Biochemist: What surface of the target does this binder cover?

Structural biologist: A largely basic patch on uL5, a protein of the bacterial large ribosomal subunit. Arginines and lysines from helices and loops surround an exposed leucine, a valine and a tyrosine. All the structures and binding effects we discuss are predictions, with no measurement behind them.

Biochemist: These are the sequences.

The target: MALRETFYKETIPQLKKELKIENELRVPRPVKGVVQIGIGKLVANSTENKERIIEDATYVLSMITGQKPKIVLAKKSVAGFKLRKGMPVALLVTLRKRRLLDFIERLLTYVLPRAKDFKGLTSKNFDSKGNINLGLKETNIFPETISDKIKYSFGFEVNLIASGKTKEENLKLWEALGFPIKK

The starting minibinder, 64 residues long: GYSEEEQLNILDANLDEIETPEEFEEFLKDFEEFMKEVSPEVKEISKKMLEAHKKGEDYEKYLN

Predicted starting complex, target first:
């Protein structure tokens, strides 16, 4: 059964009961996911390759998310980093609804188990409201991104936002979805 | 109470199971009753989303 079906048929009722929530609207749910590839350092170090870096990052992020990314531009120069206003610094996708839950399923099912630098979520991976912040060093842990035509390798960041009122509620959500949370 | 950001998050998070404008309108009634006082910005966003949904247009764009 797909994660999205399990979420609505089993996870929400489980959370509602466990958290003693009467109104279903109050049950914590994933709101959105932001998946981002930082390219500012690469572009600053090799400005003549800017278009290829963007092309490769766009391809990879599109394959990971199933959505066309947007380019994030620097809003001001950053001293000491060779970064100028208007330079591309990242590619970003925001995932909602089915696309978000499908991404989470892929992340849990085959990406995180294969990531050697991932040993479970710790307190460093959660903000004060219980949202997830996760950085992964290589996109090639997504098998669909492996291509001989790609010149550049990228790390990426995943930020998952939940609707729960408290950090504890949001942590219960992520745990119920199957995220491996270390004590 | 719920902050404007929290209201938007709850609105956004519940859209996945809504398929028709009628379902969206019913959801908005439940949402307003639950919140008791919906912020003006959230109320405007939800109104635009409902109108777009009735026209078969992309109603999620107002969440960005």
């Amino acid at each position: 059964m797909a994660l999205r079906e399990t979420f609505y048929k089993e996870t929400i009722p489980q959370l509602k009961k466990e958290l003693k929530i009467e109104n279903e609207l109050r049950v914590p749910r994933p709101v959105k996911g932001v998946v981002q590839i930082g390219i500012g350092k690469l572009v600053a170090n090799s400005t003549e390759n800017k278009e290829r870096i963007i092309e490769d990052a766009t391809y990879v992020l599109s394959m990971i998310t199933g959505q066309k990314p947007k380019i994030v531009l620097a809003k001001k120069s950053v001293a000491g980093f060779k970064l100028r206003k208007g330079m591309p610094v990242a590619l970003l996708v925001t995932l909602r609804k089915r696309r978000l839950l499908d991404f989470i399923e892929r992340l849990l099912t085959y990406v995180l188990p294969r990531a050697k630098d991932f040993k479970g979520l710790t307190s460093k991976n959660f903000d004060s409201k219980g949202n997830i912040n996760l950085g992964l060093k290589e996109t090639n842990i997504f098998p669909e991104t492996i291509s001989d035509k790609i010149k550049y390798s990228f790390g990426f960041e995943v930020n998952l936002i939940a609707s729960g009122k408290t950090k504890e509620e949001n942590l219960k959500l992520w745990e119920a979805l199957g995220f491996p949370i270390k004590k | 109470g719920y902050s404007e950001e929290e209201q938007l998050n709850i609105l956004d998070a519940n859209l996945d199971e809504i398929e028709t404008p009628e379902e969206f309108e019913e959801f908005l009634k439940d949402f307003e009753e639950f919140m008791k006082e919906v912020s003006p910005e959230v109320k405007e966003i939800s109104k635009k989303m409902l109108e777009a949904h009735k026209k078969g247009e992309d109603y999620e764009k107002y969440l960005n």

How do they meet?

Structural biologist: The binder's N-terminus and first helix run past target K165, S163, V31 and R29. The following loop meets target R4, Y8 and K97, the second helix covers N23, L25 and R26, and the binder's C-terminal loop lies against R96 and K97. We compare each mutant with the reference, the best design so far, beginning with this one.

Biochemist: What does F27E do?

Structural biologist: It lowers predicted affinity. F27, in the binder's second helix, rests against target L25. The mutant has no reliable binding pose, so I can't describe new contacts, but a charged glutamate is probably a poor substitute for an aromatic ring beside a leucine.

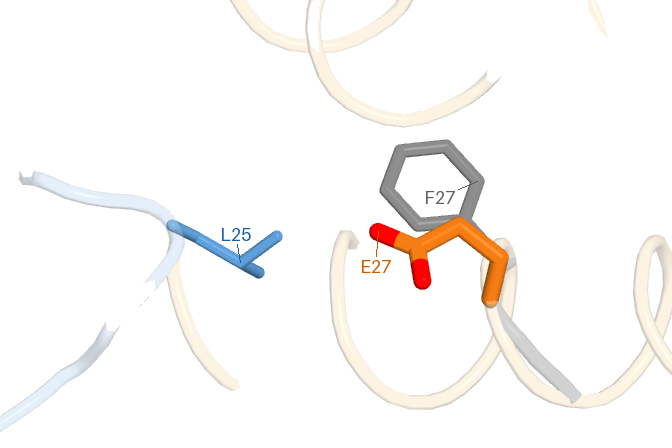
Binder F27E near target L25, overlaid on the reference pose, with the old side chain gray, the new one orange and the target blue. Only one of the repeated predictions is pictured each time, with dashes for its possible hydrogen bonds; the text follows the consensus of the predictions, so the two can differ.

Biochemist: And E6D together with L63W?

Structural biologist: Predicted affinity is lower for this pair. Binder E6, in the first helix, forms a salt bridge with target K165, while L63, in the C-terminal loop, lies against R96 and hydrogen-bonds to it through the backbone. Aspartate shortens the reach and tryptophan adds bulk, but the mutant's placement is uncertain and either could be responsible.

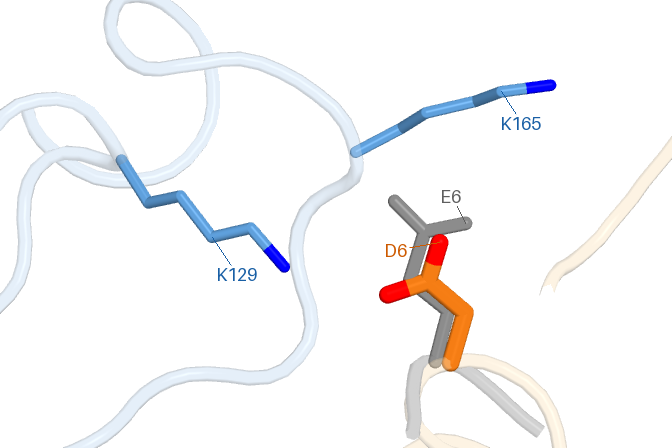
Binder E6D with target K129 and K165.

Biochemist: What about Y2F with D12E?

Structural biologist: The mutant has lower predicted affinity. Y2, near the binder's N-terminus, leans on target K165, and D12, in the first helix, touches V31 and pairs with the charge of R96. Removing a hydroxyl and lengthening an acid seem mild, yet no trustworthy pose emerges, and the old contacts don't say why.

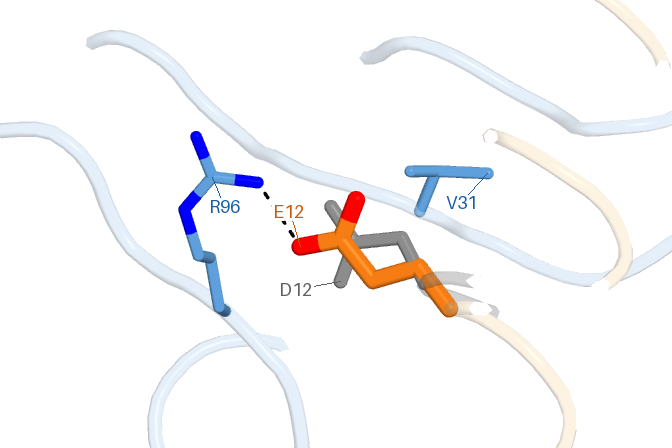
Binder D12E with target V31 and R96.

Biochemist: Suppose we combine A13Q and Y59W.

Structural biologist: Predicted affinity goes down. Binder A13 sits on the first helix against target R29 and V31, where glutamine may not have room. Y59, in the C-terminal loop, hydrogen-bonds to K97, and tryptophan lacks its hydroxyl. Both explanations are guesses, because the complex is poorly defined.

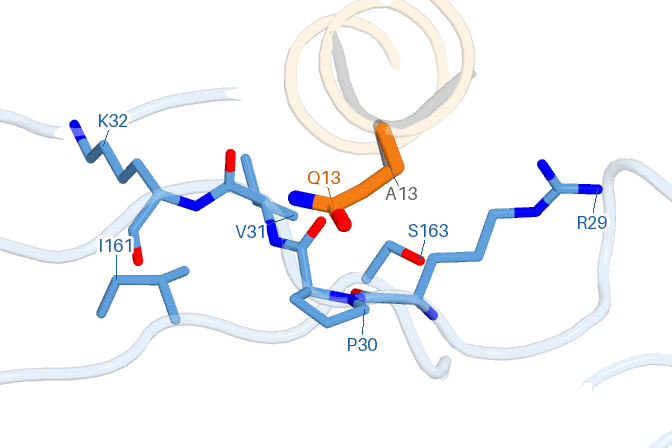
Binder A13Q overlaid on the reference pose, with target R29, P30, V31, K32, I161 and S163.

Biochemist: How does Y2Q with N9D fare?

Structural biologist: It comes out lower in predicted affinity. The binder gives up the ring that lay against target K165, and its first helix gains a charge where N9 meets V31 and S163. An acid might sit badly against valine, even on a basic target, but there is no dependable pose to check, and the mutations aren't separated.

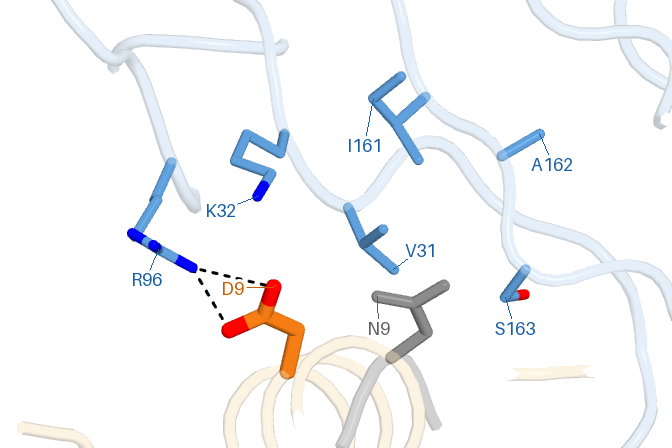
Binder N9D with target V31, K32, R96, I161, A162 and S163.

Biochemist: And E6D paired with L63T?

Structural biologist: Predicted affinity falls, and the binding mode is unresolved. Threonine offers target R96 less nonpolar surface than leucine does, and aspartate may struggle to reach K165. Both mutants containing E6D do worse, but both also replace binder L63, so we can't single out the shorter acid.

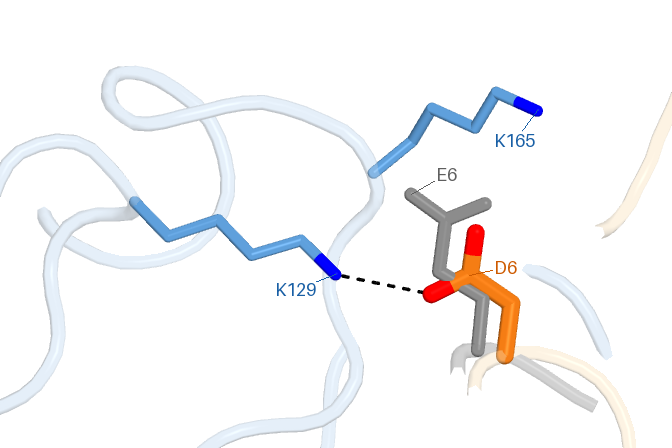
Binder E6D, from the mutant that also has L63T, with target K129 and K165.

Biochemist: What happens with E60W and L63N?

Structural biologist: Together they give lower predicted affinity. E60, in the binder's C-terminal loop, lies along target K97 and forms a salt bridge that tryptophan cannot make. Asparagine puts a polar group where leucine met R96. Either could loosen this loop, though the prediction doesn't settle on a pose.

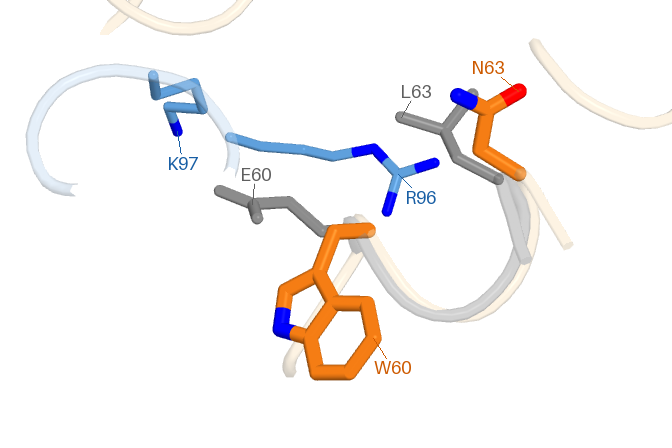
Binder E60W and L63N overlaid on the reference pose, with target R96 and K97.

Biochemist: What about E60D alone?

Structural biologist: Predicted affinity is higher, and this mutant becomes the reference. D60 keeps the salt bridge with target K97, although it no longer nestles against that lysine as glutamate did. A shorter acid may lose less freedom on binding, but that is an inference, since the contacts alone don't explain the gain.

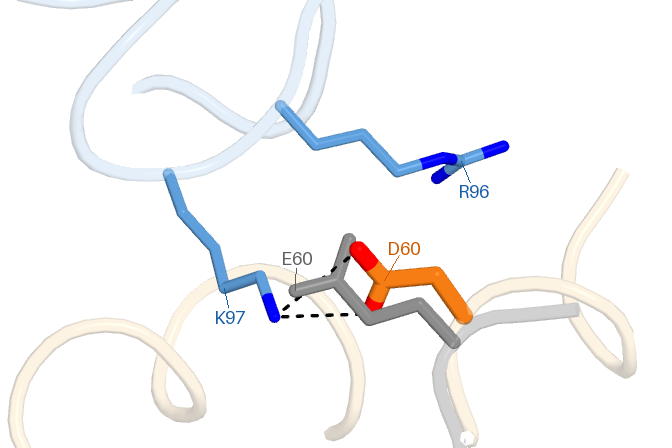
Binder E60D with target R96 and K97.

Biochemist: On that background, what do D16I and F31L do?

Structural biologist: They leave predicted affinity far lower. D16, in the loop after the binder's first helix, forms a salt bridge with target R4, hydrogen-bonds to Y8 and the backbone of R98, and rests against Y8 and K97. Isoleucine's side chain can make none of those polar bonds. Binder F31, in the second helix, only grazes L25, so I suspect D16I, though the pair isn't separated and its pose is unreliable.

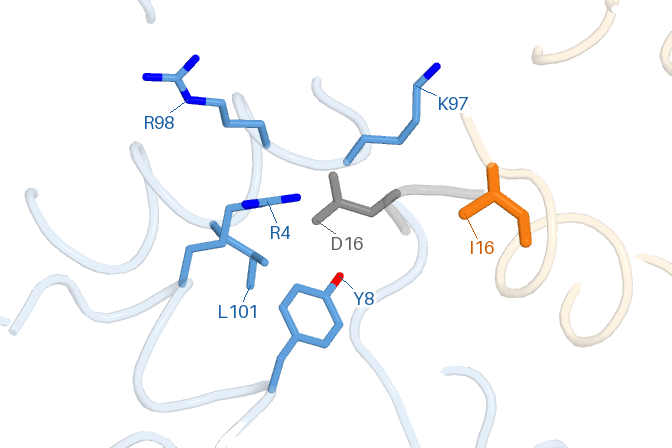
Binder D16I overlaid on the reference pose, with target R4, Y8, K97, R98 and L101.

Biochemist: How about F34Y?

Structural biologist: The extra hydroxyl brings lower predicted affinity. F34, in the binder's second helix, covers target N23, L25 and R26, and tyrosine keeps N23 and R26 but loses L25. Binder L15 also leaves K97. In return, binder Y2 meets R26, E6 rests against K165, and N14 hydrogen-bonds to the backbone of L25. Those gains apparently don't offset the lost nonpolar contact.

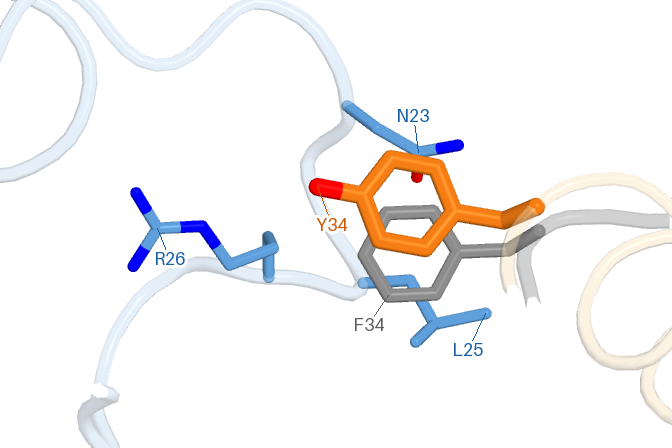
Binder F34Y with target N23, L25 and R26.

Biochemist: And F34L?

Structural biologist: Leucine gives higher predicted affinity, so the reference now carries E60D and F34L. L34 retains all three target partners, N23, L25 and R26. Binder N14 gains contact with L25 and a hydrogen bond to its backbone, while binder E17 loses a salt bridge with R29. That hydrogen bond also appears with tyrosine, so the better explanation is probably a compact nonpolar side chain that stays on L25.

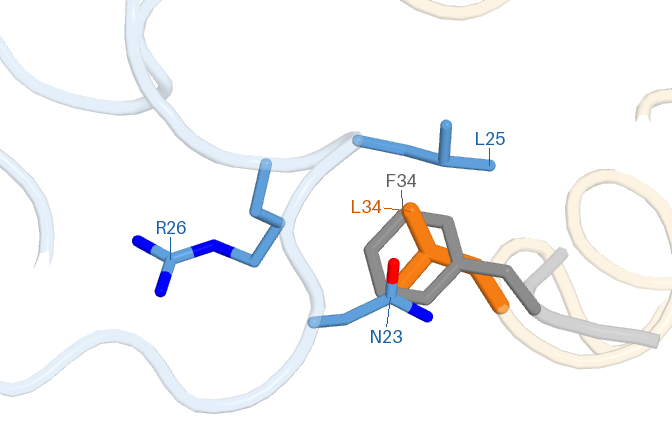
Binder F34L with target N23, L25 and R26.

Biochemist: What does D16S do?

Structural biologist: Predicted affinity ends up far lower, and here the mutation stands alone. In the reference, binder D16 bridges to target R4, hydrogen-bonds to Y8 and touches K97. Serine is polar but shorter and uncharged, and the mutant can't be placed with confidence. I infer that polarity alone is not enough at this site.

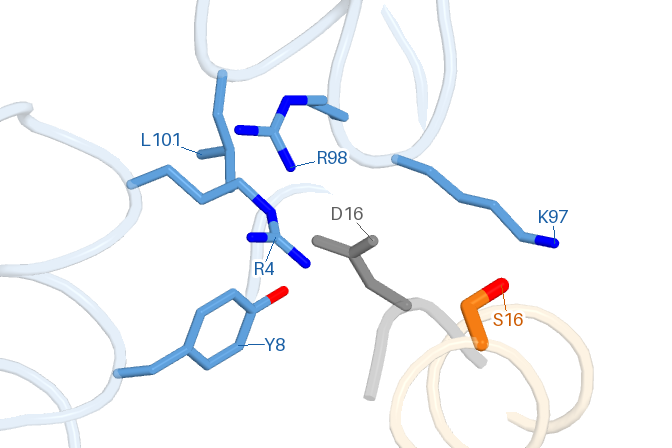
Binder D16S overlaid on the reference pose, with target R4, Y8, K97, R98 and L101.

Biochemist: What about E17Q with D30H?

Structural biologist: This pair raises predicted affinity, and both mutations join the reference. Q17, in the binder loop beside D16, lies against target Y8 just as glutamate did. In the second helix, D30 brushed N23 and L25, and histidine brushes only L25. Binder Y2 gains contact with R26. These small shifts don't clearly explain the result, but two acids can evidently go, even against a basic surface.

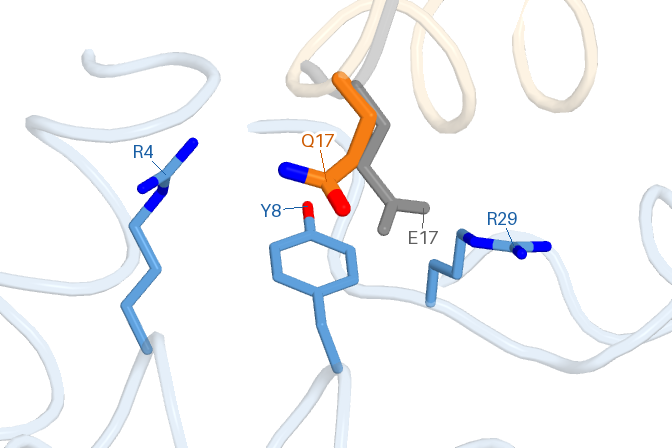
Binder E17Q with target R4, Y8 and R29.

Biochemist: And D16E combined with F31Y?

Structural biologist: Far lower predicted affinity. Binder E16 touches target K97 and R98 and keeps the hydrogen bond to the R98 backbone, but it loses R4 and Y8. Binder Y31 now lies against L25, while N14 loses its bond to the L25 backbone and D60 its salt bridge with K97. F31Y may contribute, but the pattern suggests that position 16 needs aspartate's length as well as its charge.

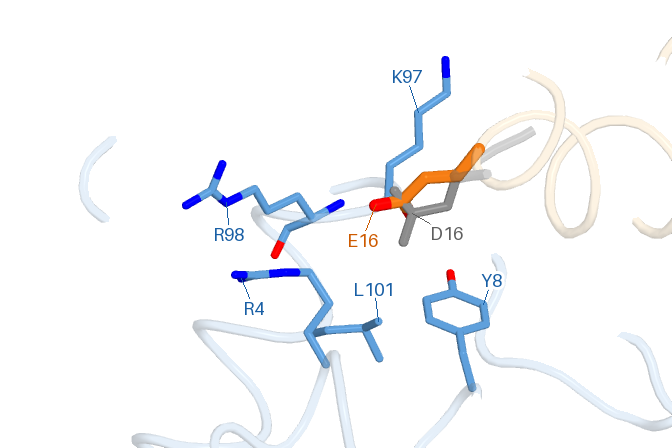
Binder D16E with target R4, Y8, K97, R98 and L101.

Biochemist: How does G1Q with L15Y turn out?

Structural biologist: Predicted affinity is much lower. The binder's first residue keeps its backbone hydrogen bond to target K165. Loop residue L15 only skimmed K97, whereas tyrosine sits against it, and binder Y2 swaps packing for a hydrogen bond with R26. Meanwhile, D16 loses its salt bridge with R4 and its packing against Y8. The bulky neighbor may displace D16, although G1Q can't be excluded.

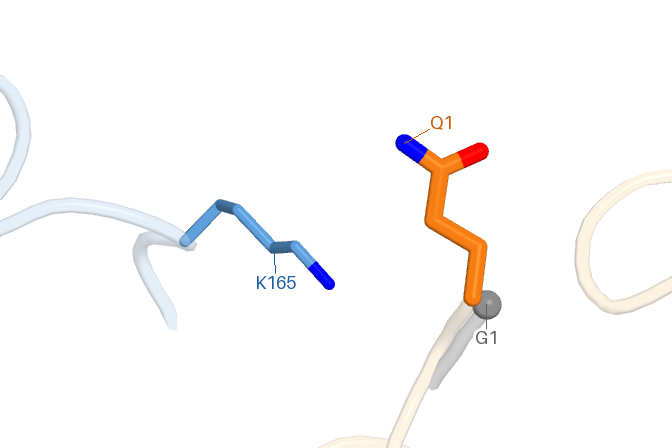
Binder G1Q with target K165.

Biochemist: What about D12S with H53F?

Structural biologist: Predicted affinity moves higher, making this the reference. Binder D12 touched target V31 and formed a salt bridge with R96, and serine only grazes both. Position 53, in the binder's third helix, has no persistent target contact before or after. Elsewhere, binder E5 gains a salt bridge with K129, and D60 comes against R96. A smaller residue 12 might let the binder settle differently, or phenylalanine might stabilize its fold. Neither mutation is isolated.

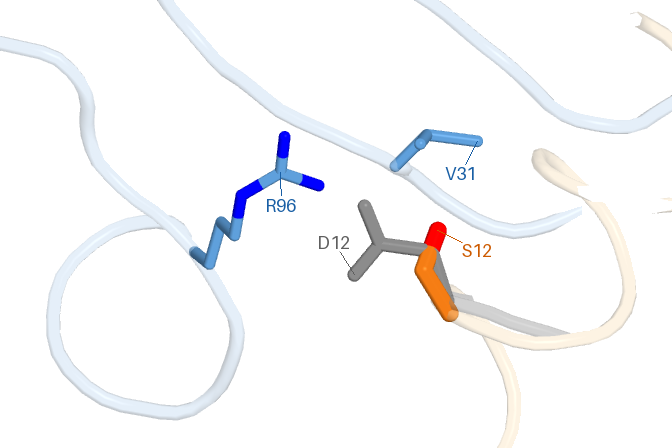
Binder D12S with target V31 and R96.

Biochemist: Which design is best overall?

Structural biologist: That one, carrying D12S, E17Q, D30H, F34L, H53F and E60D. Its predicted affinity is far higher than that of the starting design, and its interface is modelled with confidence.

Its sequence: GYSEEEQLNILSANLDQIETPEEFEEFLKHFEELMKEVSPEVKEISKKMLEAFKKGEDYDKYLN

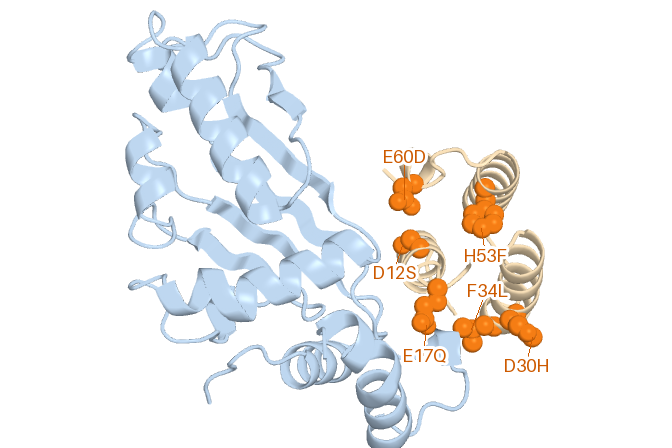
The whole final complex, with the target pale blue, the binder pale orange and the side chains that differ from the start as orange spheres.

Biochemist: So what does this target want from a binder?

Structural biologist: The predictions favor a few well-placed acids. Foremost is aspartate at binder position 16, reaching target R4, Y8 and the R98 backbone. Aspartate at 60 pairs with K97, while E5 and E6 meet K129 and K165. Around target L25, they favor nonpolar side chains, phenylalanine at 27 and leucine at 34, with N14 bonding to the target backbone. Binder Y2 against K165, N9 and A13 against V31, Y59 at K97 and L63 at R96 seem worth keeping, though they are only changed in pairs.

They argue against replacing D16, putting an acid at 27 or tyrosine at 34, and, less certainly, adding bulk at 15. Negative charge isn't needed everywhere, since the best design does without it at 12, 17 and 30.